The target is an HTH LytTR-type domain-containing protein from Clostridia.

Target sequence: MCKEKVSDIIYFERTGRKIVMYSRSSEAIAIYGSLAEIYNLLYDEGFEYINKSVVVNFYQVTNIKNNCVKFADGNYIEISRSRRTFIMDKFFDVVK

Starting nanobody, numbered sequentially along the chain: EVQLVESGGGLVQAGGSLRLSCVASGIDFRLYGIAWYRQPPGNERDWVATILFGLEKYADSVKGRFTVSRDNAKNTLYLQMNSLEPEDTATYYCWDMIANIWGQGTLVTVSS

Every structure and outcome here comes from computational prediction, and none has been measured in an experiment.

## Mutant 1: positions 32 and 52

With leucine in place of the binder's Tyr32 (CDR1) and threonine in place of Leu52 (CDR2), the modelled interaction gets much weaker. The original side chains rest on target Ile29 and Leu42, respectively. The mutant has no reliable pose, and neither mutation can be singled out.

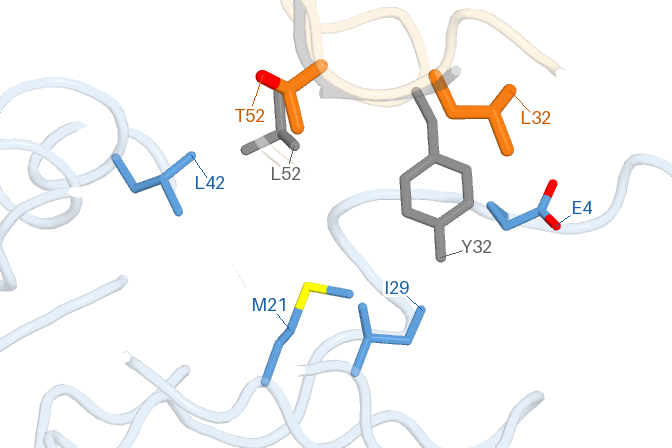
Leucine 32 and threonine 52 overlaid on the parent pose near target Ile29 and Leu42, with old side chains gray, new ones orange and target residues blue. Throughout, dashed lines are the polar contacts of just the one model drawn; the text counts only contacts that most of the models share.

## Mutant 2: position 55

Phenylalanine in place of Leu55 in CDR2 weakens the modelled interaction sharply. The leucine lies against target Val6 and Glu45. The ring is also hydrophobic, but the mutant cannot be placed with confidence, so contacts offer no explanation.

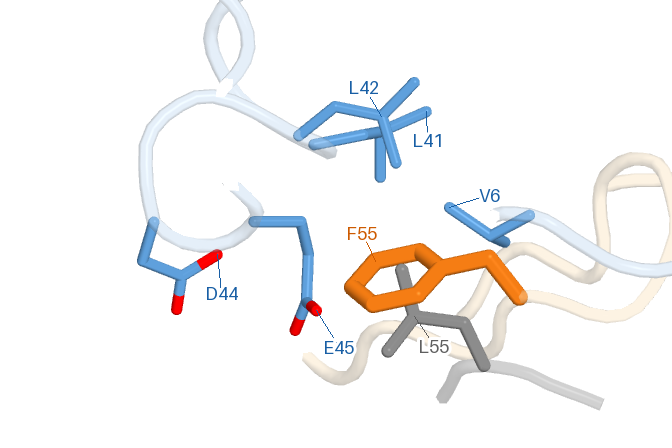
Phenylalanine in place of Leu55, with target Val6, Leu41, Leu42 and Glu45.

## Mutant 3: positions 99 and 100

Tryptophan in place of Ala99 and valine in place of Asn100, both in CDR3, make the modelled interaction much weaker. Ala99 only grazes target Tyr32, while Asn100 packs against it. Added bulk may crowd this spot, though the mutant's pose is too uncertain to tell.

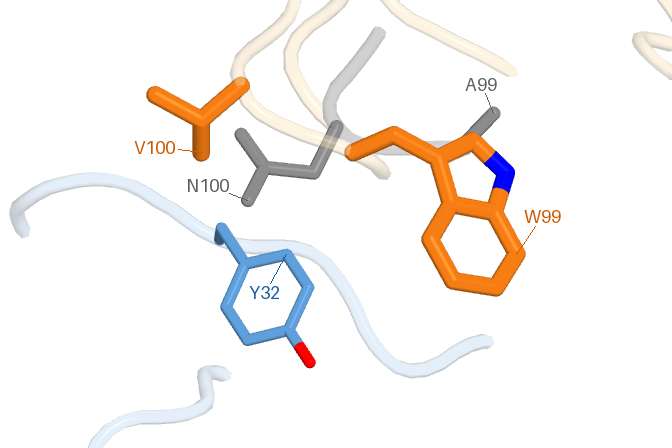
Tryptophan 99 and valine 100, with target Tyr32.

## Mutant 4: positions 55 and 57

Alanine in place of Leu55 and arginine in place of Lys57 leave the modelled interaction far weaker, with no dependable pose. Alanine removes most of the side chain that meets target Val6. The parent's CDR2 lysine leans on target Leu41, hydrogen-bonds to its backbone and forms a salt bridge with Asp44, so either mutation could matter.

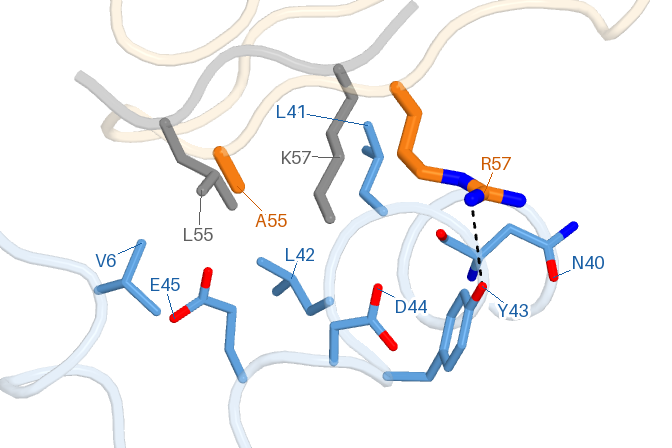
Alanine 55 and arginine 57, with target Val6, Leu41, Asp44 and Glu45.

## Mutant 5: position 100

With threonine in place of Asn100, the modelled interaction again gets much weaker. No trustworthy pose emerges. Threonine, like valine, branches close to the backbone, which may suit this position beside target Tyr32 poorly.

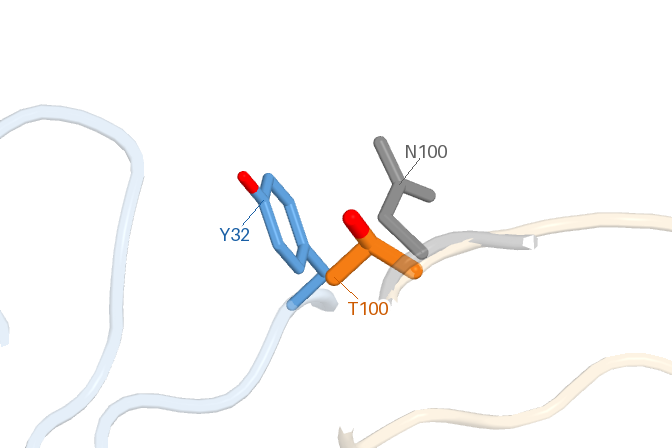
Threonine in place of Asn100, overlaid on the parent pose with target Tyr32.

## Mutant 6: positions 98 and 100

Tyrosine in place of both Ile98 and Asn100 gives a weaker modelled interaction. These CDR3 residues normally meet target Ile29 and Tyr32, respectively. Where the new rings sit is uncertain, and their effects cannot be separated.

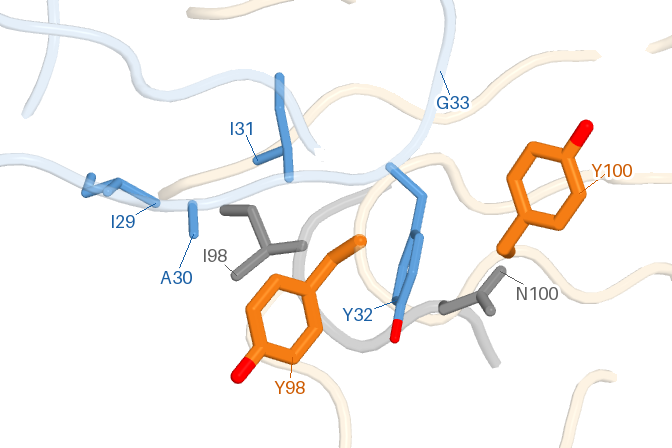
Tyrosines 98 and 100, with target Ile29, Ile31 and Tyr32.

## Mutant 7: position 57

Arginine in place of Lys57, this time alone, weakens the modelled interaction. The pose is unresolved, but keeping the positive charge near target Asp44 is evidently not enough. Lysine's slimmer tip may fit better.

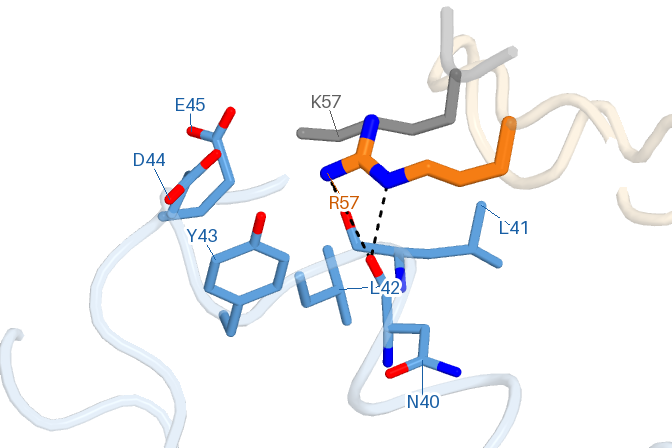
Arginine in place of Lys57, with target Leu41, Asp44 and Glu45.

## Mutant 8: position 100

With glycine in place of Asn100, the modelled interaction gets stronger. The position now hardly touches target Tyr32, while binder Leu52 gains contact with target Val6. Removing the side chain may relieve crowding or let CDR3 bend more comfortably. This mutant becomes the parent sequence.

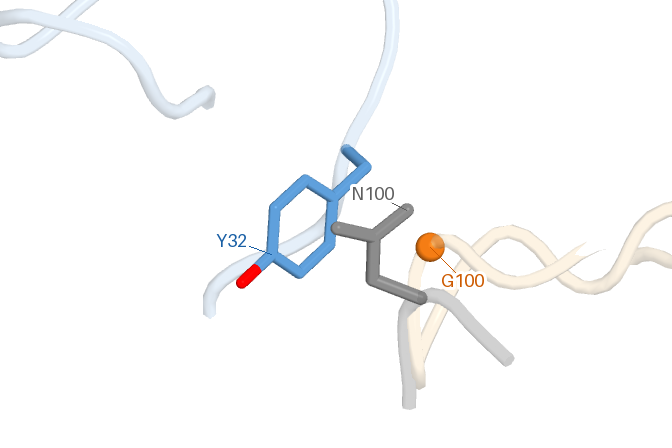
Glycine in place of Asn100, with target Tyr32.

## Mutant 9: position 54

Aspartate in place of Gly54 in CDR2 strengthens the modelled interaction. Glycine has no steady contact, whereas aspartate lies against target Lys5 and hydrogen-bonds to the backbone of Val6. A short, negative hydrogen-bond acceptor plausibly suits this site beside a lysine. Binder Tyr32 also reaches target Glu4, and Trp47 leaves target Leu41. Asp54 joins Gly100 in the parent sequence.

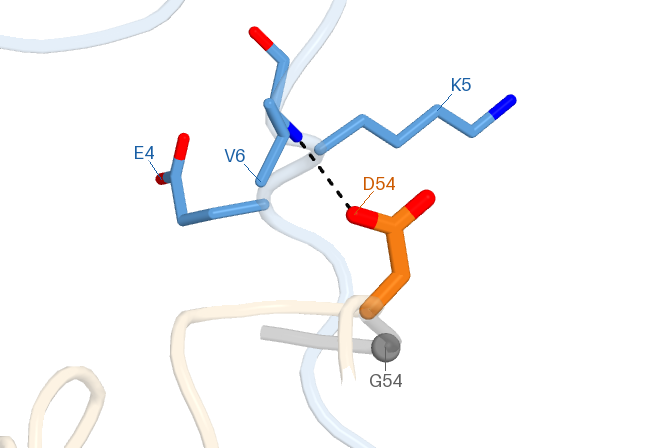
Aspartate in place of Gly54, with target Glu4, Lys5 and Val6.

## Mutant 10: position 55

Phenylalanine in place of Leu55, now on the updated parent sequence, leaves the modelled interaction about the same. The ring keeps target Val6 and Glu45 and adds Leu41 and Leu42. However, binder Leu52 loses Leu42, and Lys57 trades its salt bridges with target Asp44 and Glu45 for backbone hydrogen bonds. Gains and losses may cancel. The contrast with mutant 2 suggests that tolerance depends on the rest of the binder. Leu55 stays.

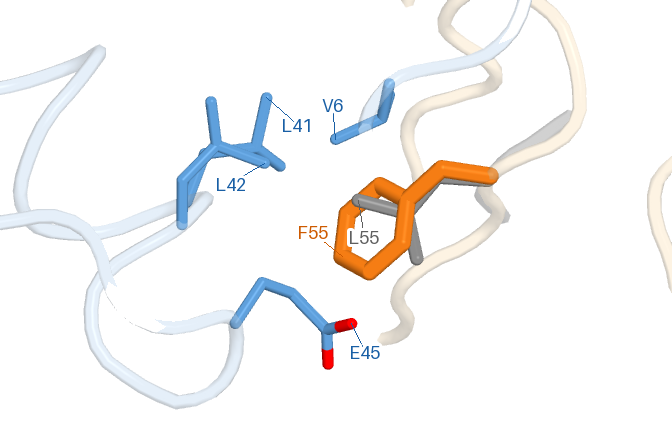
Phenylalanine in place of Leu55, with target Val6, Leu41, Leu42 and Glu45.

## Mutant 11: position 100

The modelled interaction gets much weaker with arginine in place of Gly100. Arginine merely brushes target Ser34. Despite new contacts elsewhere, binder Trp95 in CDR3 loses target Tyr32, and Lys57 loses its salt bridge with Glu45. A long side chain here seems to disturb the wider interface.

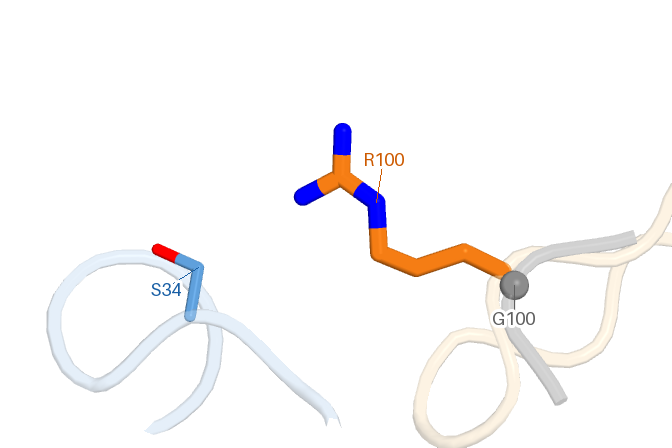
Arginine in place of Gly100 near target Ser34, with the parent binder overlaid on the new pose.

## Mutant 12: position 97

Tyrosine in place of Met97 in CDR3 makes little difference to the modelled interaction. Both residues rest on target Ile31 and form a backbone-to-backbone hydrogen bond with target Tyr32. That bond needs no particular side chain, which may explain the tolerance. Met97 is retained.

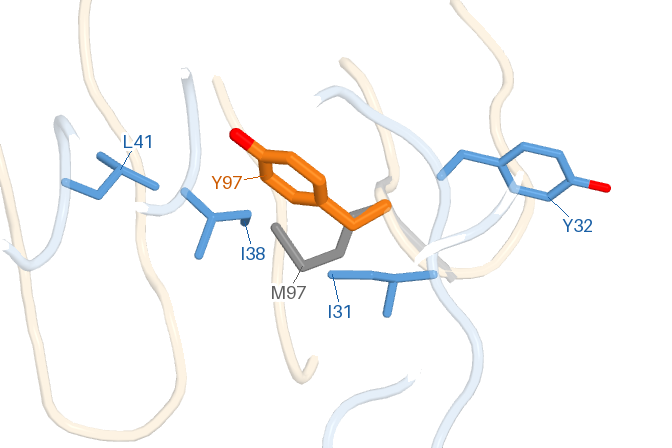
Tyrosine in place of Met97, with target Ile31 and Tyr32.

## Mutant 13: positions 53 and 100

Arginine in place of Phe53 and leucine in place of Gly100 make the modelled interaction far weaker. Phe53 in CDR2 nestles among target Val6, Ile9, Met21 and their neighbours. Arginine keeps most of those contacts, adding a salt bridge with Glu4 and hydrogen bonds to Ser23 and the Lys5 backbone. Leucine meets target Gly33, and the pose shifts. Either charge in a hydrophobic patch or bulk at position 100 could be responsible.

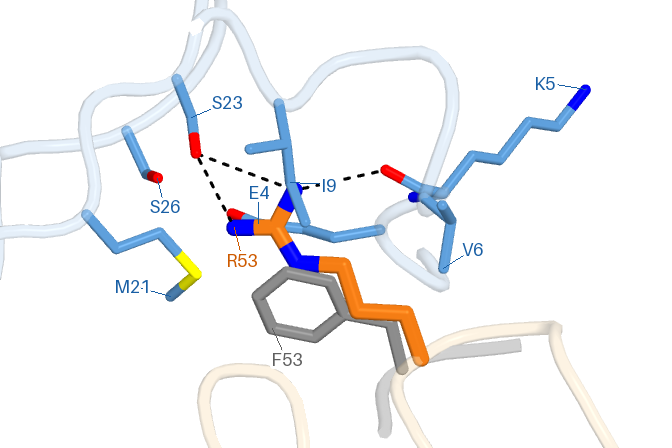
Arginine in place of Phe53, with target Glu4, Val6, Ile9, Met21 and Ser23.

## Mutant 14: positions 50 and 57

With valine in place of Thr50 and arginine in place of Lys57, both in CDR2, the modelled interaction weakens greatly. Both positions still touch target Leu41, and arginine keeps the salt bridges to Asp44 and Glu45 while adding a hydrogen bond to the Leu41 backbone. Binder Leu52 loses target Val6, but the contacts hardly explain so large a drop.

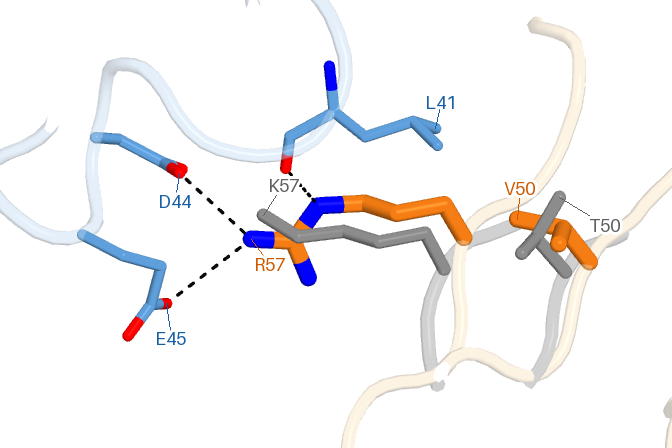
Valine 50 and arginine 57, with target Leu41, Asp44 and Glu45.

## Mutant 15: position 32

Valine in place of the binder's Tyr32 leaves the modelled interaction essentially unchanged. Contacts with target Cys2 and Glu4 give way to one with Ile29. The ring appears dispensable in this background, but the mutation is not carried forward.

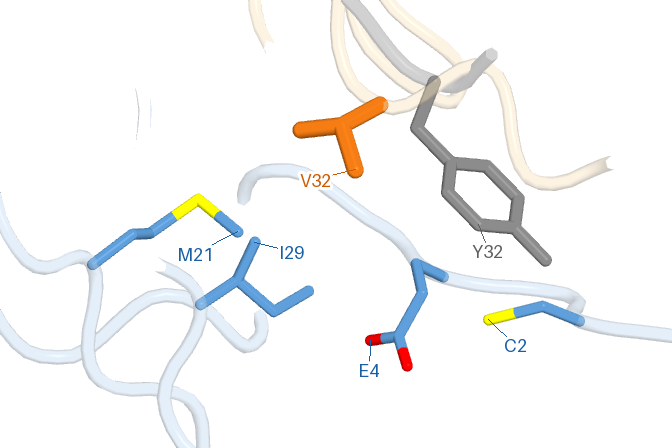
Valine in place of binder Tyr32, with target Cys2, Glu4 and Ile29.

## Mutant 16: position 54

Tyrosine in place of Asp54 makes the modelled interaction weaker. The ring lies on target Lys3, giving up the Lys5 contact and the hydrogen bond to the Val6 backbone. The new packing apparently cannot replace that polar anchor.

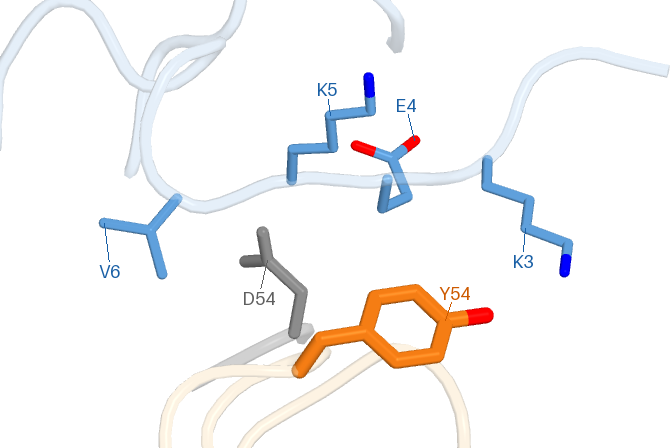
Tyrosine in place of Asp54, with target Lys3, Lys5 and Val6.

## Mutant 17: positions 56 and 98

Threonine in place of Glu56 and phenylalanine in place of Ile98 yield a stronger modelled interaction. Position 56 in CDR2 has no steady target contact either way. Ile98 only skims the target from Ile29 to Tyr32, whereas phenylalanine settles onto the hydrophobic strand residues Met21, Ile29 and Ile31, and binder Met97 loses Ile31. The ring is a plausible source of the gain, though neither mutation is tested alone. Both enter the parent sequence.

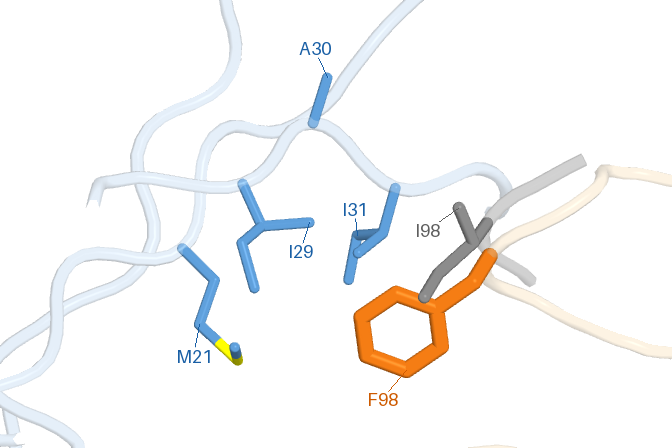
Phenylalanine in place of Ile98, with target Met21, Ile29 and Ile31.

## Mutant 18: position 54

With isoleucine in place of Asp54, the modelled interaction gets much weaker. Isoleucine makes no lasting target contact, losing both Lys5 and the hydrogen bond to the Val6 backbone. This again suggests a need for a short polar side chain.

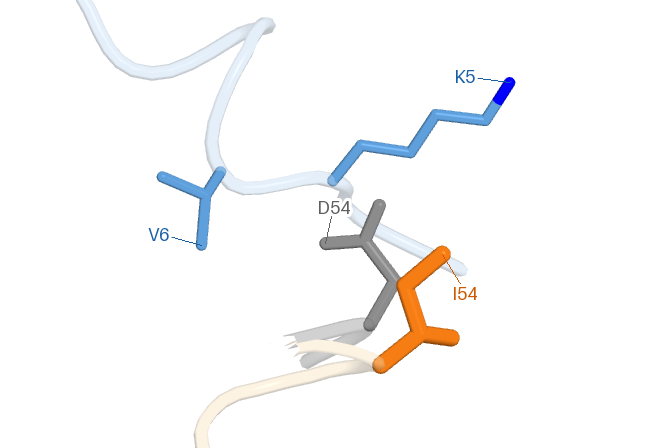
Isoleucine in place of Asp54, with target Lys5 and Val6.

## Mutant 19: positions 95 and 98

Phenylalanine in place of Trp95 and lysine in place of Phe98 weaken the modelled interaction. Tryptophan covers target Tyr32 and Gly33, while the smaller ring scarcely reaches Tyr32. Lysine keeps target Ile29 but loses Met21 and Ile31. Reduced hydrophobic packing at either position could account for the result.

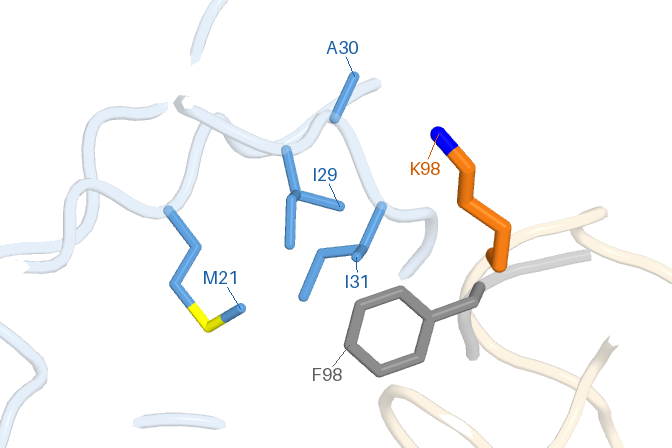
Lysine in place of Phe98, with target Met21, Ile29 and Ile31.

## The final design

Mutant 17 is the best overall, carrying Asp54, Thr56, Phe98 and Gly100. Its modelled interaction is far stronger than the starting nanobody's, and its interface is predicted with confidence.

Final sequence: EVQLVESGGGLVQAGGSLRLSCVASGIDFRLYGIAWYRQPPGNERDWVATILFDLTKYADSVKGRFTVSRDNAKNTLYLQMNSLEPEDTATYYCWDMFAGIWGQGTLVTVSS

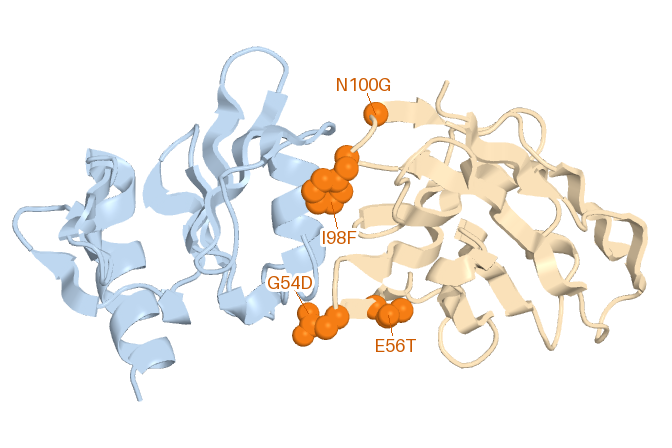
The final complex, with the target pale blue, the binder pale orange and side chains that differ from the start as orange spheres.

## What the target wants

In CDR2, the predictions favor hydrophobic side chains flanked by well-placed charges. Binder Phe53 covers target Val6, Ile9 and Met21, while Thr50, Leu52 and Leu55 together cover Val6, Leu41 and Leu42. Position 54 does best with aspartate, beside target Lys5 and bonded to the Val6 backbone. Position 57 prefers lysine, paired with target Asp44 and Glu45.

In CDR3, they favor Trp95 against target Tyr32 and Gly33, and Phe98 across Met21, Ile29 and Ile31, although both are tested only in paired mutations. Position 97 supplies a backbone hydrogen bond to target Tyr32 with either methionine or tyrosine. Position 100 does best as glycine.

The predictions argue against side chains at position 100, bulky or hydrophobic replacements for Asp54, and arginine at position 57. Positive charges at positions 53 and 98 are also suspect, with less direct evidence. Extra salt bridges or hydrogen bonds do not by themselves ensure a stronger modelled interaction.